The target was a putative metal-binding protein from Enterobacteriaceae.

Target sequence: MSQGPLDAGELEWLDDMLLEYGSDASVLDVSELDGFLTAVLSGPVLIPPQRWIPAMWGGNEHLPHWHDPEQQARFSELLFQHMEDIALRLHDARDQFDPMFGLRDVEGQEVTIVEEWCFGYMRGVALGRWSALPPEVQPALDAIALHGEEQNFDRLDTLSADEFLASIEAIRPAALAIYQWWRKTH

Starting minibinder sequence: RWTDKDLEREYRRMKRFLPRMFERGFSPSTIAAYISRYEEVIDAFPDEFDDFLDELRDRFFGR

Modelled complex:
């Protein structure tokens, strides 16, 4: 049984480490990390940490030069705790699976920011080298890719407010549908 | 309102996507709208952004 979800202080600390040691090639924040790990856990093939840890940093050339072993150990501990929590929710508690989107205060309104999560997810899809999804599942991947690939920025600019909201709401059920499909076929 | 960490994260987000938008031939109005979302961030890193823009101009426009 995993230790459960990270608390706000632990998440903030992970964010700080991703910022301090990250580069333009790394996952940006815990939102992108959450999306990345979700895709890593969802795909058809088990990806070991020796493959996905360098990938989250953007490659072996971008691995952190940790200031000390305690910082490295703490980062690893929280990273795996978060990964295990995602895995548990996807497998055993799907009603509690909730993508860790970002939030921003825009003109007094709290706005959900999905781009980092979706970019992270698409990074995990690429790492997993997913085979083509069937036509009944491909729209779920397309729903995430809409927000998670820069070639779609023009399409996003053309959406009405209602269409944009619907596109955001589609992400969670899409991630669950893809996870369920891979488990059923593998 | 934004912390220094928030500004740094937003600057990295901009640096991730702006070159890709140029590479893919996005319309000038789309690129301008994207940049305008980051004016507070750009004001926090003016020398870095000037250098970054120079690199993009050389890369995509031969300047």
């Amino acid at each position: 049984m995993s230790q459960g979800p990270l608390d706000a202080g632990e998440l903030e600390w992970l964010d700080d480490m991703l910022l301090e040691y990250g580069s333009d090639a790394s996952v940006l924040d815990v939102s992108e990390l959450d999306g990345f790990l979700t895709a890593v856990l969802s795909g058809p093939v088990l990806i070991p940490p020796q493959r996905w840890i360098p990938a989250m940093w953007g490659g072996n050339e971008h691995l952190p030069h940790w200031h000390d072993p305690e910082q490295q150990a703490r980062f690893s501990e929280l990273l795996f705790q978060h990964m295990e929590d995602i895995a548990l929710r996807l497998h055993d508690a799907r009603d509690q699976f909730d993508p860790m989107f970002g939030l921003r205060d825009v003109e007094g309104q709290e706005v959900t920011i999905v781009e980092e999560w979706c970019f992270g997810y698409m990074r995990g899809v690429a790492l997993g080298r997913w085979s083509a999804l069937p036509p009944e599942v491909q729209p779920a991947l397309d729903a995430i890719a809409l927000h998670g690939e820069e070639q779609n920025f023009d399409r996003l600019d053309t959406l009405s407010a209602d269409e944009f909201l619907a596109s955001i709401e589609a992400i969670r059920p899409a991630a669950l549908a893809i996870y369920q499909w891979w488990r059923k076929t593998h | 309102r934004w912390t220094d960490k928030d500004l740094e994260r937003e600057y990295r987000r901009m640096k991730r996507f702006l070159p890709r938008m140029f590479e893919r031939g996005f319309s000038p109005s789309t690129i301008a709208a994207y940049i305008s979302r980051y004016e507070e961030v750009i004001d926090a890193f003016p020398d870095e952004f000037d250098d970054f823009l120079d690199e993009l101009r050389d890369r995509f426009f031969g300047r």

All structures and binding effects were computed rather than measured, and could be mistaken.

The first mutant combined K5E and F26W. The binder's K5, in helix 1, had formed a salt bridge with target D16 and rested against L19, while its loop residue F26 grazed target E150 and Q151. If tested, the mutant was expected to come out behind the starting design. It had no reliable modelled pose. Placing a carboxylate near D16 could have turned attraction into repulsion, though the bulkier tryptophan may also have contributed.

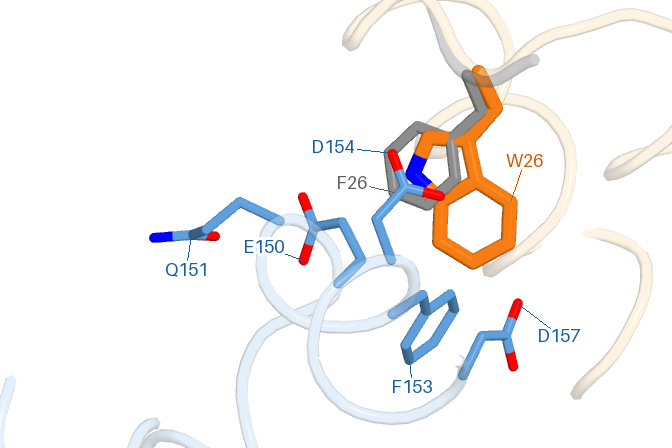
F26W laid onto the earlier pose near target E150, Q151 and F153, with the old side chain gray, the new one orange and target residues blue. In every panel, a dashed line is a polar contact in that particular model; only those that persist from model to model count as bonds in the text.

Y38K altered a helix 2 position that had no lasting contact with the target. The binder's predicted grip tightened, and this became the best design so far. K38 made no lasting contact either, so its own interactions did not explain the gain, although extra positive charge may have suited this acidic site. Elsewhere, binder D6 paired with target R104, and binder R9 picked up target L28.

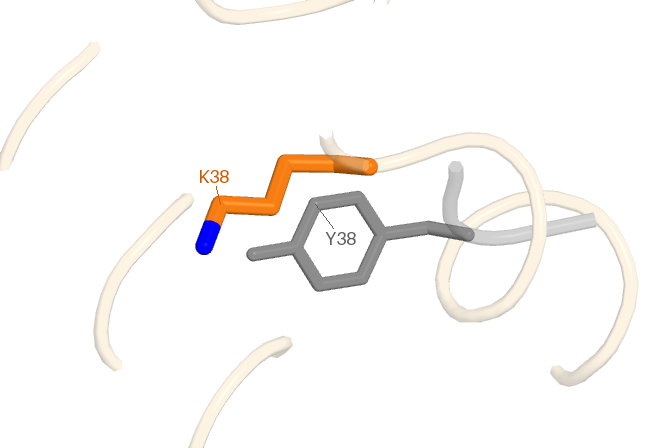
Y38K, with no target residue close enough to be drawn.

E8K reversed the charge of a helix 1 residue that lay against target L19. Predicted affinity was compromised, and E8 stayed. The mutant could not be placed on the target with confidence, leaving the cause unclear. Adding positive charge was evidently not a general recipe.

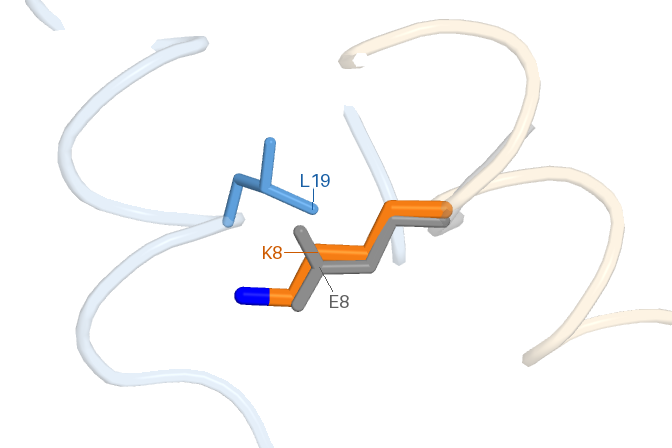
E8K beside target L19.

R13F and K15N came together in helix 1. The binder's R13 had touched target L28 and formed salt bridges with D29, E32 and E116, and its K15 had paired with target D24. The computed binding outlook was strongly negative, and neither mutation was kept. No dependable pose emerged. Both mutations removed charges that complemented the target, and phenylalanine was probably a poor match for a cluster of carboxylates.

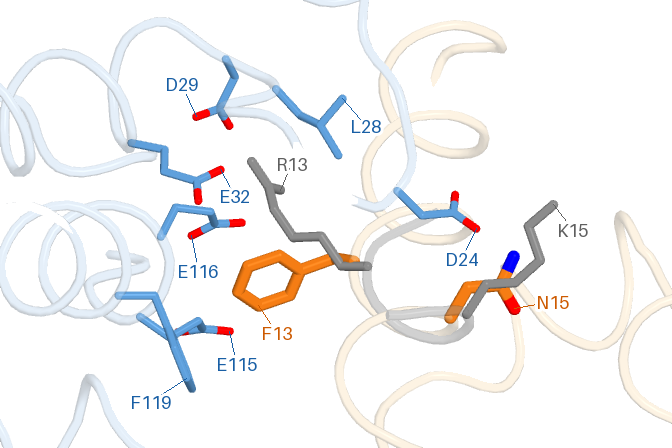
R13F and K15N with target D24, L28, D29, E32 and E116.

The next mutant carried W2Y, F17H and R20N. The binder's loop residue W2 had leaned on target R104, while in helix 1 its F17 touched target F119 and its R20 paired with target E150. Predicted affinity turned out higher, and all three mutations were carried forward. Y2 still leaned on R104. H17 kept the F119 contact, reached target F153 and hydrogen-bonded to E150, as did N20. Histidine offers both a flat ring and polar nitrogens, which plausibly suited this patch of aromatic and acidic residues, but no single mutation could be credited.

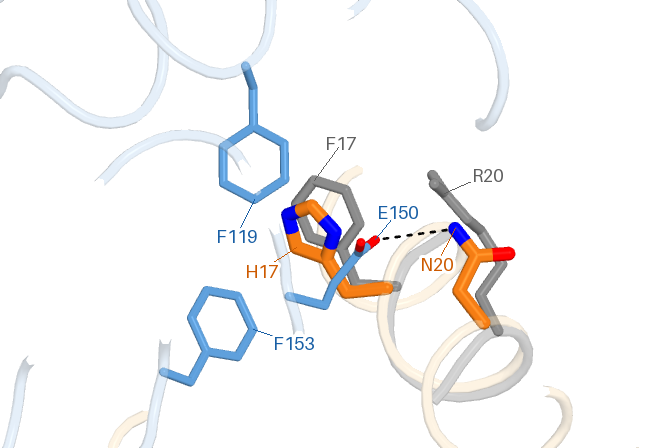
F17H and R20N with target F119, E150 and F153.

H17W, Y34E and R37K involved both helices. The binder's H17 had sat against target F119, E150 and F153, and in helix 2 its Y34 touched F153 and its R37 paired with target D157. With these mutations, the modelled hold loosened greatly, and they were dropped. The binder adopted a different pose: W17 met target R104 and I113, E34 paired with R104 and touched V106, and K37 only brushed target D105. A larger ring at 17 and the loss of a ring at 34 may together have spoiled the fit around F153.

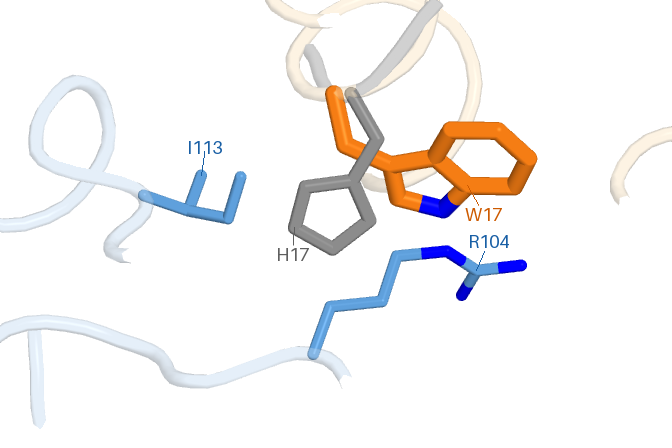
H17W near target R104 and I113, with the earlier binder laid onto the mutant's pose.

R16H, H17N and R24Y all fell in helix 1. The binder's R16 had hydrogen-bonded to the backbone of target S26 and paired with E32, despite lying near the target's R123. H17 had occupied the patch around target F119, and R24 had paired with target E150. In a test, this mutant would be expected to fall far behind the best design so far, and it was set aside. Modelling gave no trustworthy pose. Losing two arginines and the ring at 17 probably removed several anchors at once.

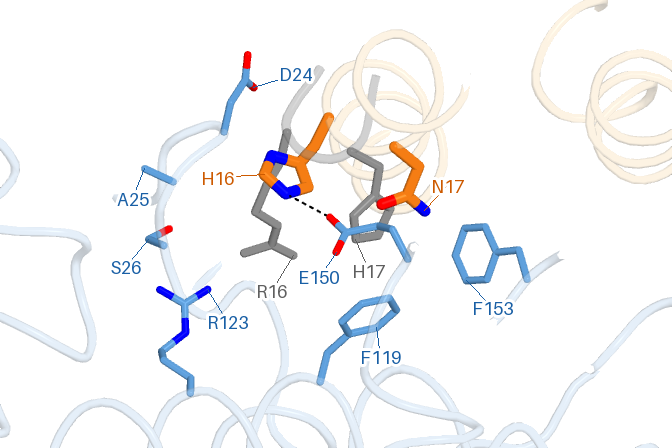
R16H and H17N with target S26, F119, R123, E150 and F153.

R9K replaced a helix 1 arginine that hydrogen-bonded to the backbones of target D15 and L28, formed a salt bridge with D15, and touched L19, L28 and D29. The predicted grip loosened, so R9 stayed. K9 kept the salt bridge and the L19 and D29 contacts but lost the backbone hydrogen bonds. Charge alone was apparently not enough: arginine's broad guanidinium group can span acceptors that lysine's single amine cannot.

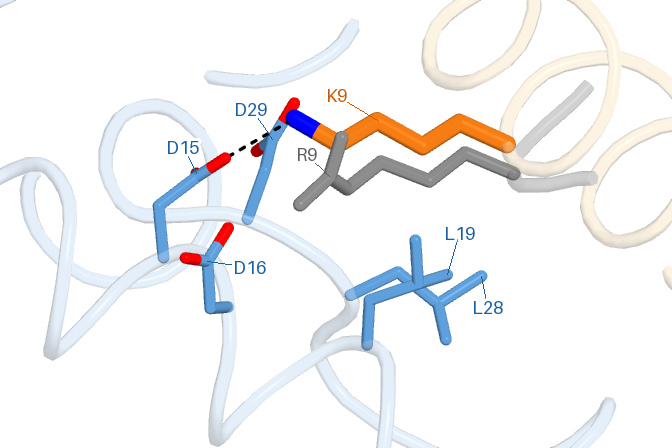
R9K among target D15, D16, L19, L28 and D29.

Y2F removed the hydroxyl from the loop tyrosine resting on target R104. Predicted affinity was essentially unaltered, and Y2 was retained. F2 made the same contact, suggesting that the hydroxyl added little.

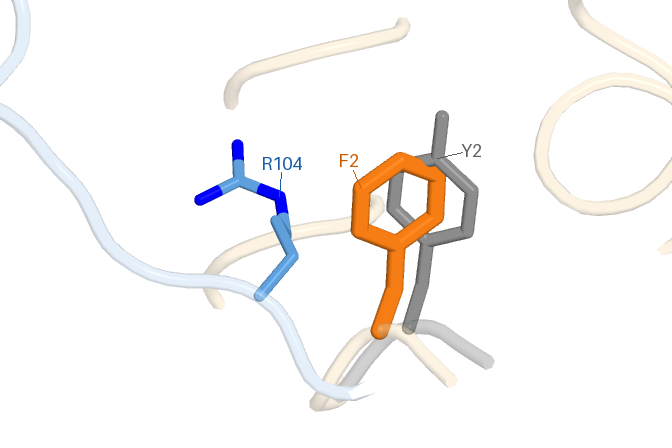
Y2F beside target R104.

R12L replaced a helix 1 arginine that hydrogen-bonded to the backbones of target L19 and G22 and touched L28. The computed binding outlook was positive, making this the best design so far. L12 settled against target S23, D24 and L28. Binder R16 also came to rest on D24, although the salt bridges from binder R13 to target E32 and from binder K15 to D24 were lost. A compact, helix-favoring hydrophobic side chain beside L28 seemed to be worth more than the polar contacts given up.

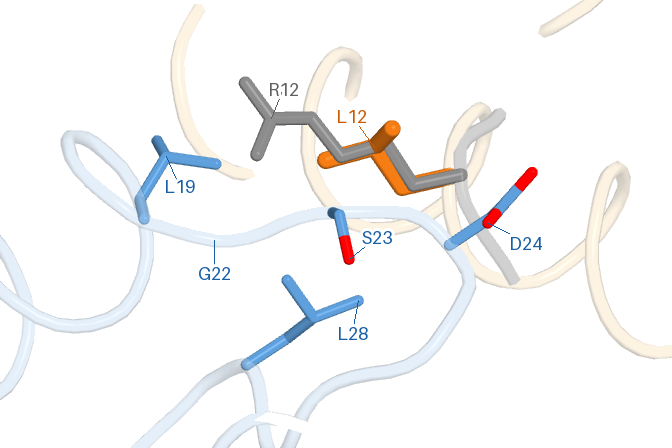
R12L with target L19, G22, S23, D24 and L28.

R9F was combined with A33K. The binder's R9 had held the backbones of target D15 and L28 and paired with D15, while its A33, in helix 2, scarcely reached target D157. Predicted affinity turned out much lower, and both mutations were discarded. F9 lay against target L28, D29 and E116 without arginine's polar bonds, and binder R13 lost its salt bridge to D29. K33 gained a salt bridge with D157, so position 9 was the likelier cause.

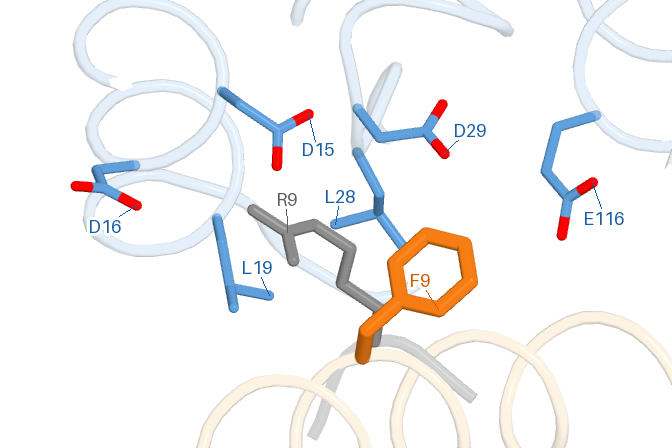
R9F with target D15, L19, L28, D29 and E116.

Another mutant joined R9E to R24Q. The binder's R9 had the same bonds to target D15 and L28, and its R24 by then only skimmed target E150. With this pair, the modelled hold loosened, and neither was kept. E9 touched L28 but sat near the like charges of target D29 and E116, while Q24 hydrogen-bonded to the backbone of target Q151. As with lysine and phenylalanine at position 9, the missing backbone bonds probably mattered, here with repulsion added.

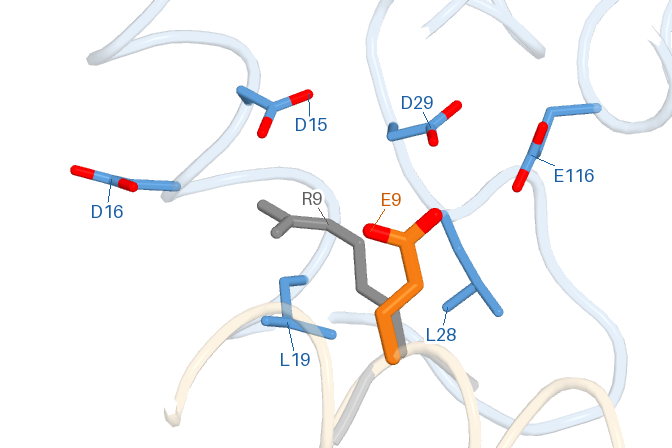
R9E with target D15, L28, D29 and E116.

R1Y and Y2M changed the binder's N-terminal loop, where R1 had made a backbone-to-backbone hydrogen bond with target D105 and Y2 had rested on target R104. If tested, the mutant was expected to finish about level with the best design so far, which stayed in place. Y1 touched target E107, and M2 hardly reached R104. The loop appeared tolerant, though a gain and a loss could have cancelled.

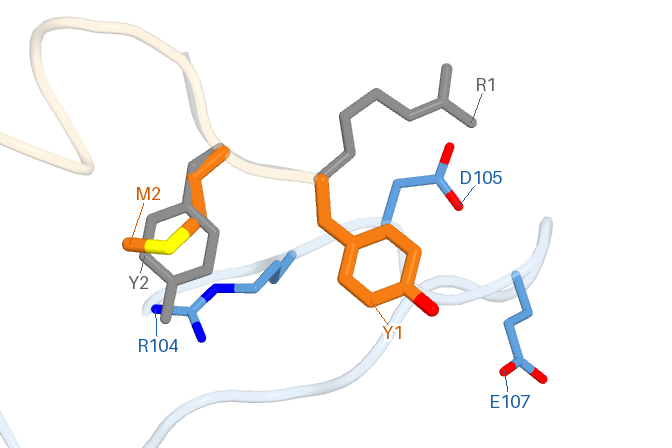
R1Y and Y2M with target R104, D105 and E107.

P19R and A33R put an arginine into each helix. The binder's P19 had no persistent target contact, and its A33 lay just within reach of target D157. The predicted grip tightened, and both mutations were carried forward. R19 formed a salt bridge with target D24 and R33 with target D154, which binder T30 no longer contacted. Both new charges found acidic partners, and removing proline may also have steadied helix 1, but the separate contributions were unknown.

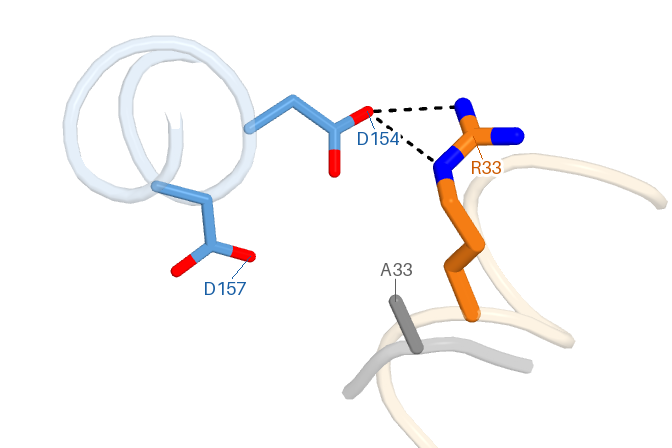
A33R near target D154 and D157.

K5E, E8R and M21N were made together in helix 1. The binder's K5 had paired with target D16, its K5 and E8 had both touched target L19, and its M21 had lain against target E150 and F153. Predicted affinity was severely compromised, and the mutant was not kept. E5 faced the like charge of D16, and N21 had no stable contact. R8 still touched L19 and added a hydrogen bond to its backbone, which apparently could not offset the repulsion and the lost methionine packing.

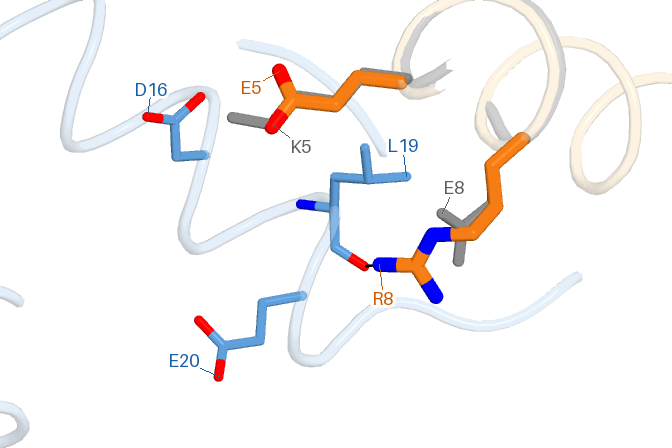
K5E and E8R with target D16, L19 and E20.

R9Y, R13F and R19H exchanged three helix 1 arginines for rings. The binder's R9 had bonded to the backbones of target D15 and L28, its R13 had paired with target D29 and E116, and its R19 with target D24. The computed binding outlook was strongly negative, and the arginines stayed. No convincing pose was found, probably because so much of the charge and hydrogen bonding facing the acidic surface had gone.

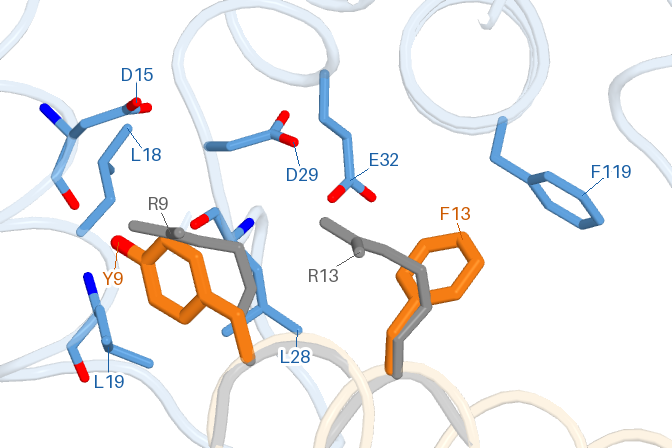
R9Y and R13F laid onto the earlier pose near target D15, L19, L28, D29 and E32.

The best design overall carried W2Y, R12L, F17H, P19R, R20N, A33R and Y38K. It was predicted to bind far better than the start, with a confidently modelled interface.

Final sequence: RYTDKDLEREYLRMKRHLRNMFERGFSPSTIARYISRKEEVIDAFPDEFDDFLDELRDRFFGR

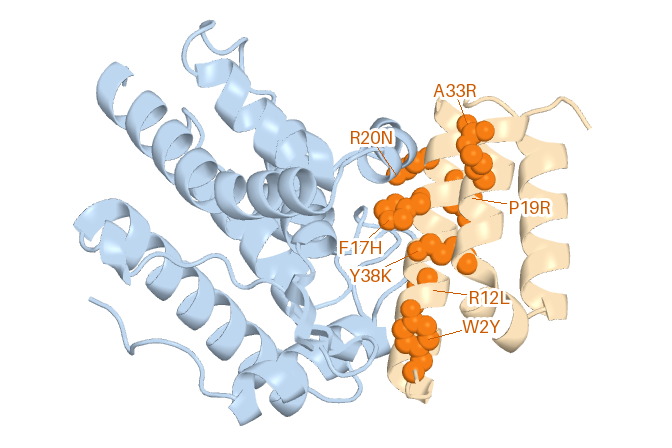
The final complex, with the target pale blue, the binder pale orange and side chains that differ from the start as orange spheres.

Overall, the predictions favored a basic face on helix 1, matched to the target's acidic groups. Binder position 9 did best as arginine, bonded to the backbones of target D15 and L28. Around it, binder K5 paired with target D16, R13 with D29 and E116, R16 with E32, and R19 with D24, though these positions were only varied in combinations. Position 12 did better with leucine than arginine beside target L28.

At the target's F119, E150 and F153, the favored design combined packing from binder H17, M21 and Y34 with hydrogen bonds from H17 and N20. Helix 2 added arginines at 33 and 37 facing target D154 and D157, and preferred lysine to tyrosine at 38. Positions 1 and 2 tolerated the changes tried. The predictions argued against replacing R9 or putting lysine at 8, and against combinations that placed an acid at 5 or 34, exchanged the central arginines for rings, or disturbed the packing around target F153.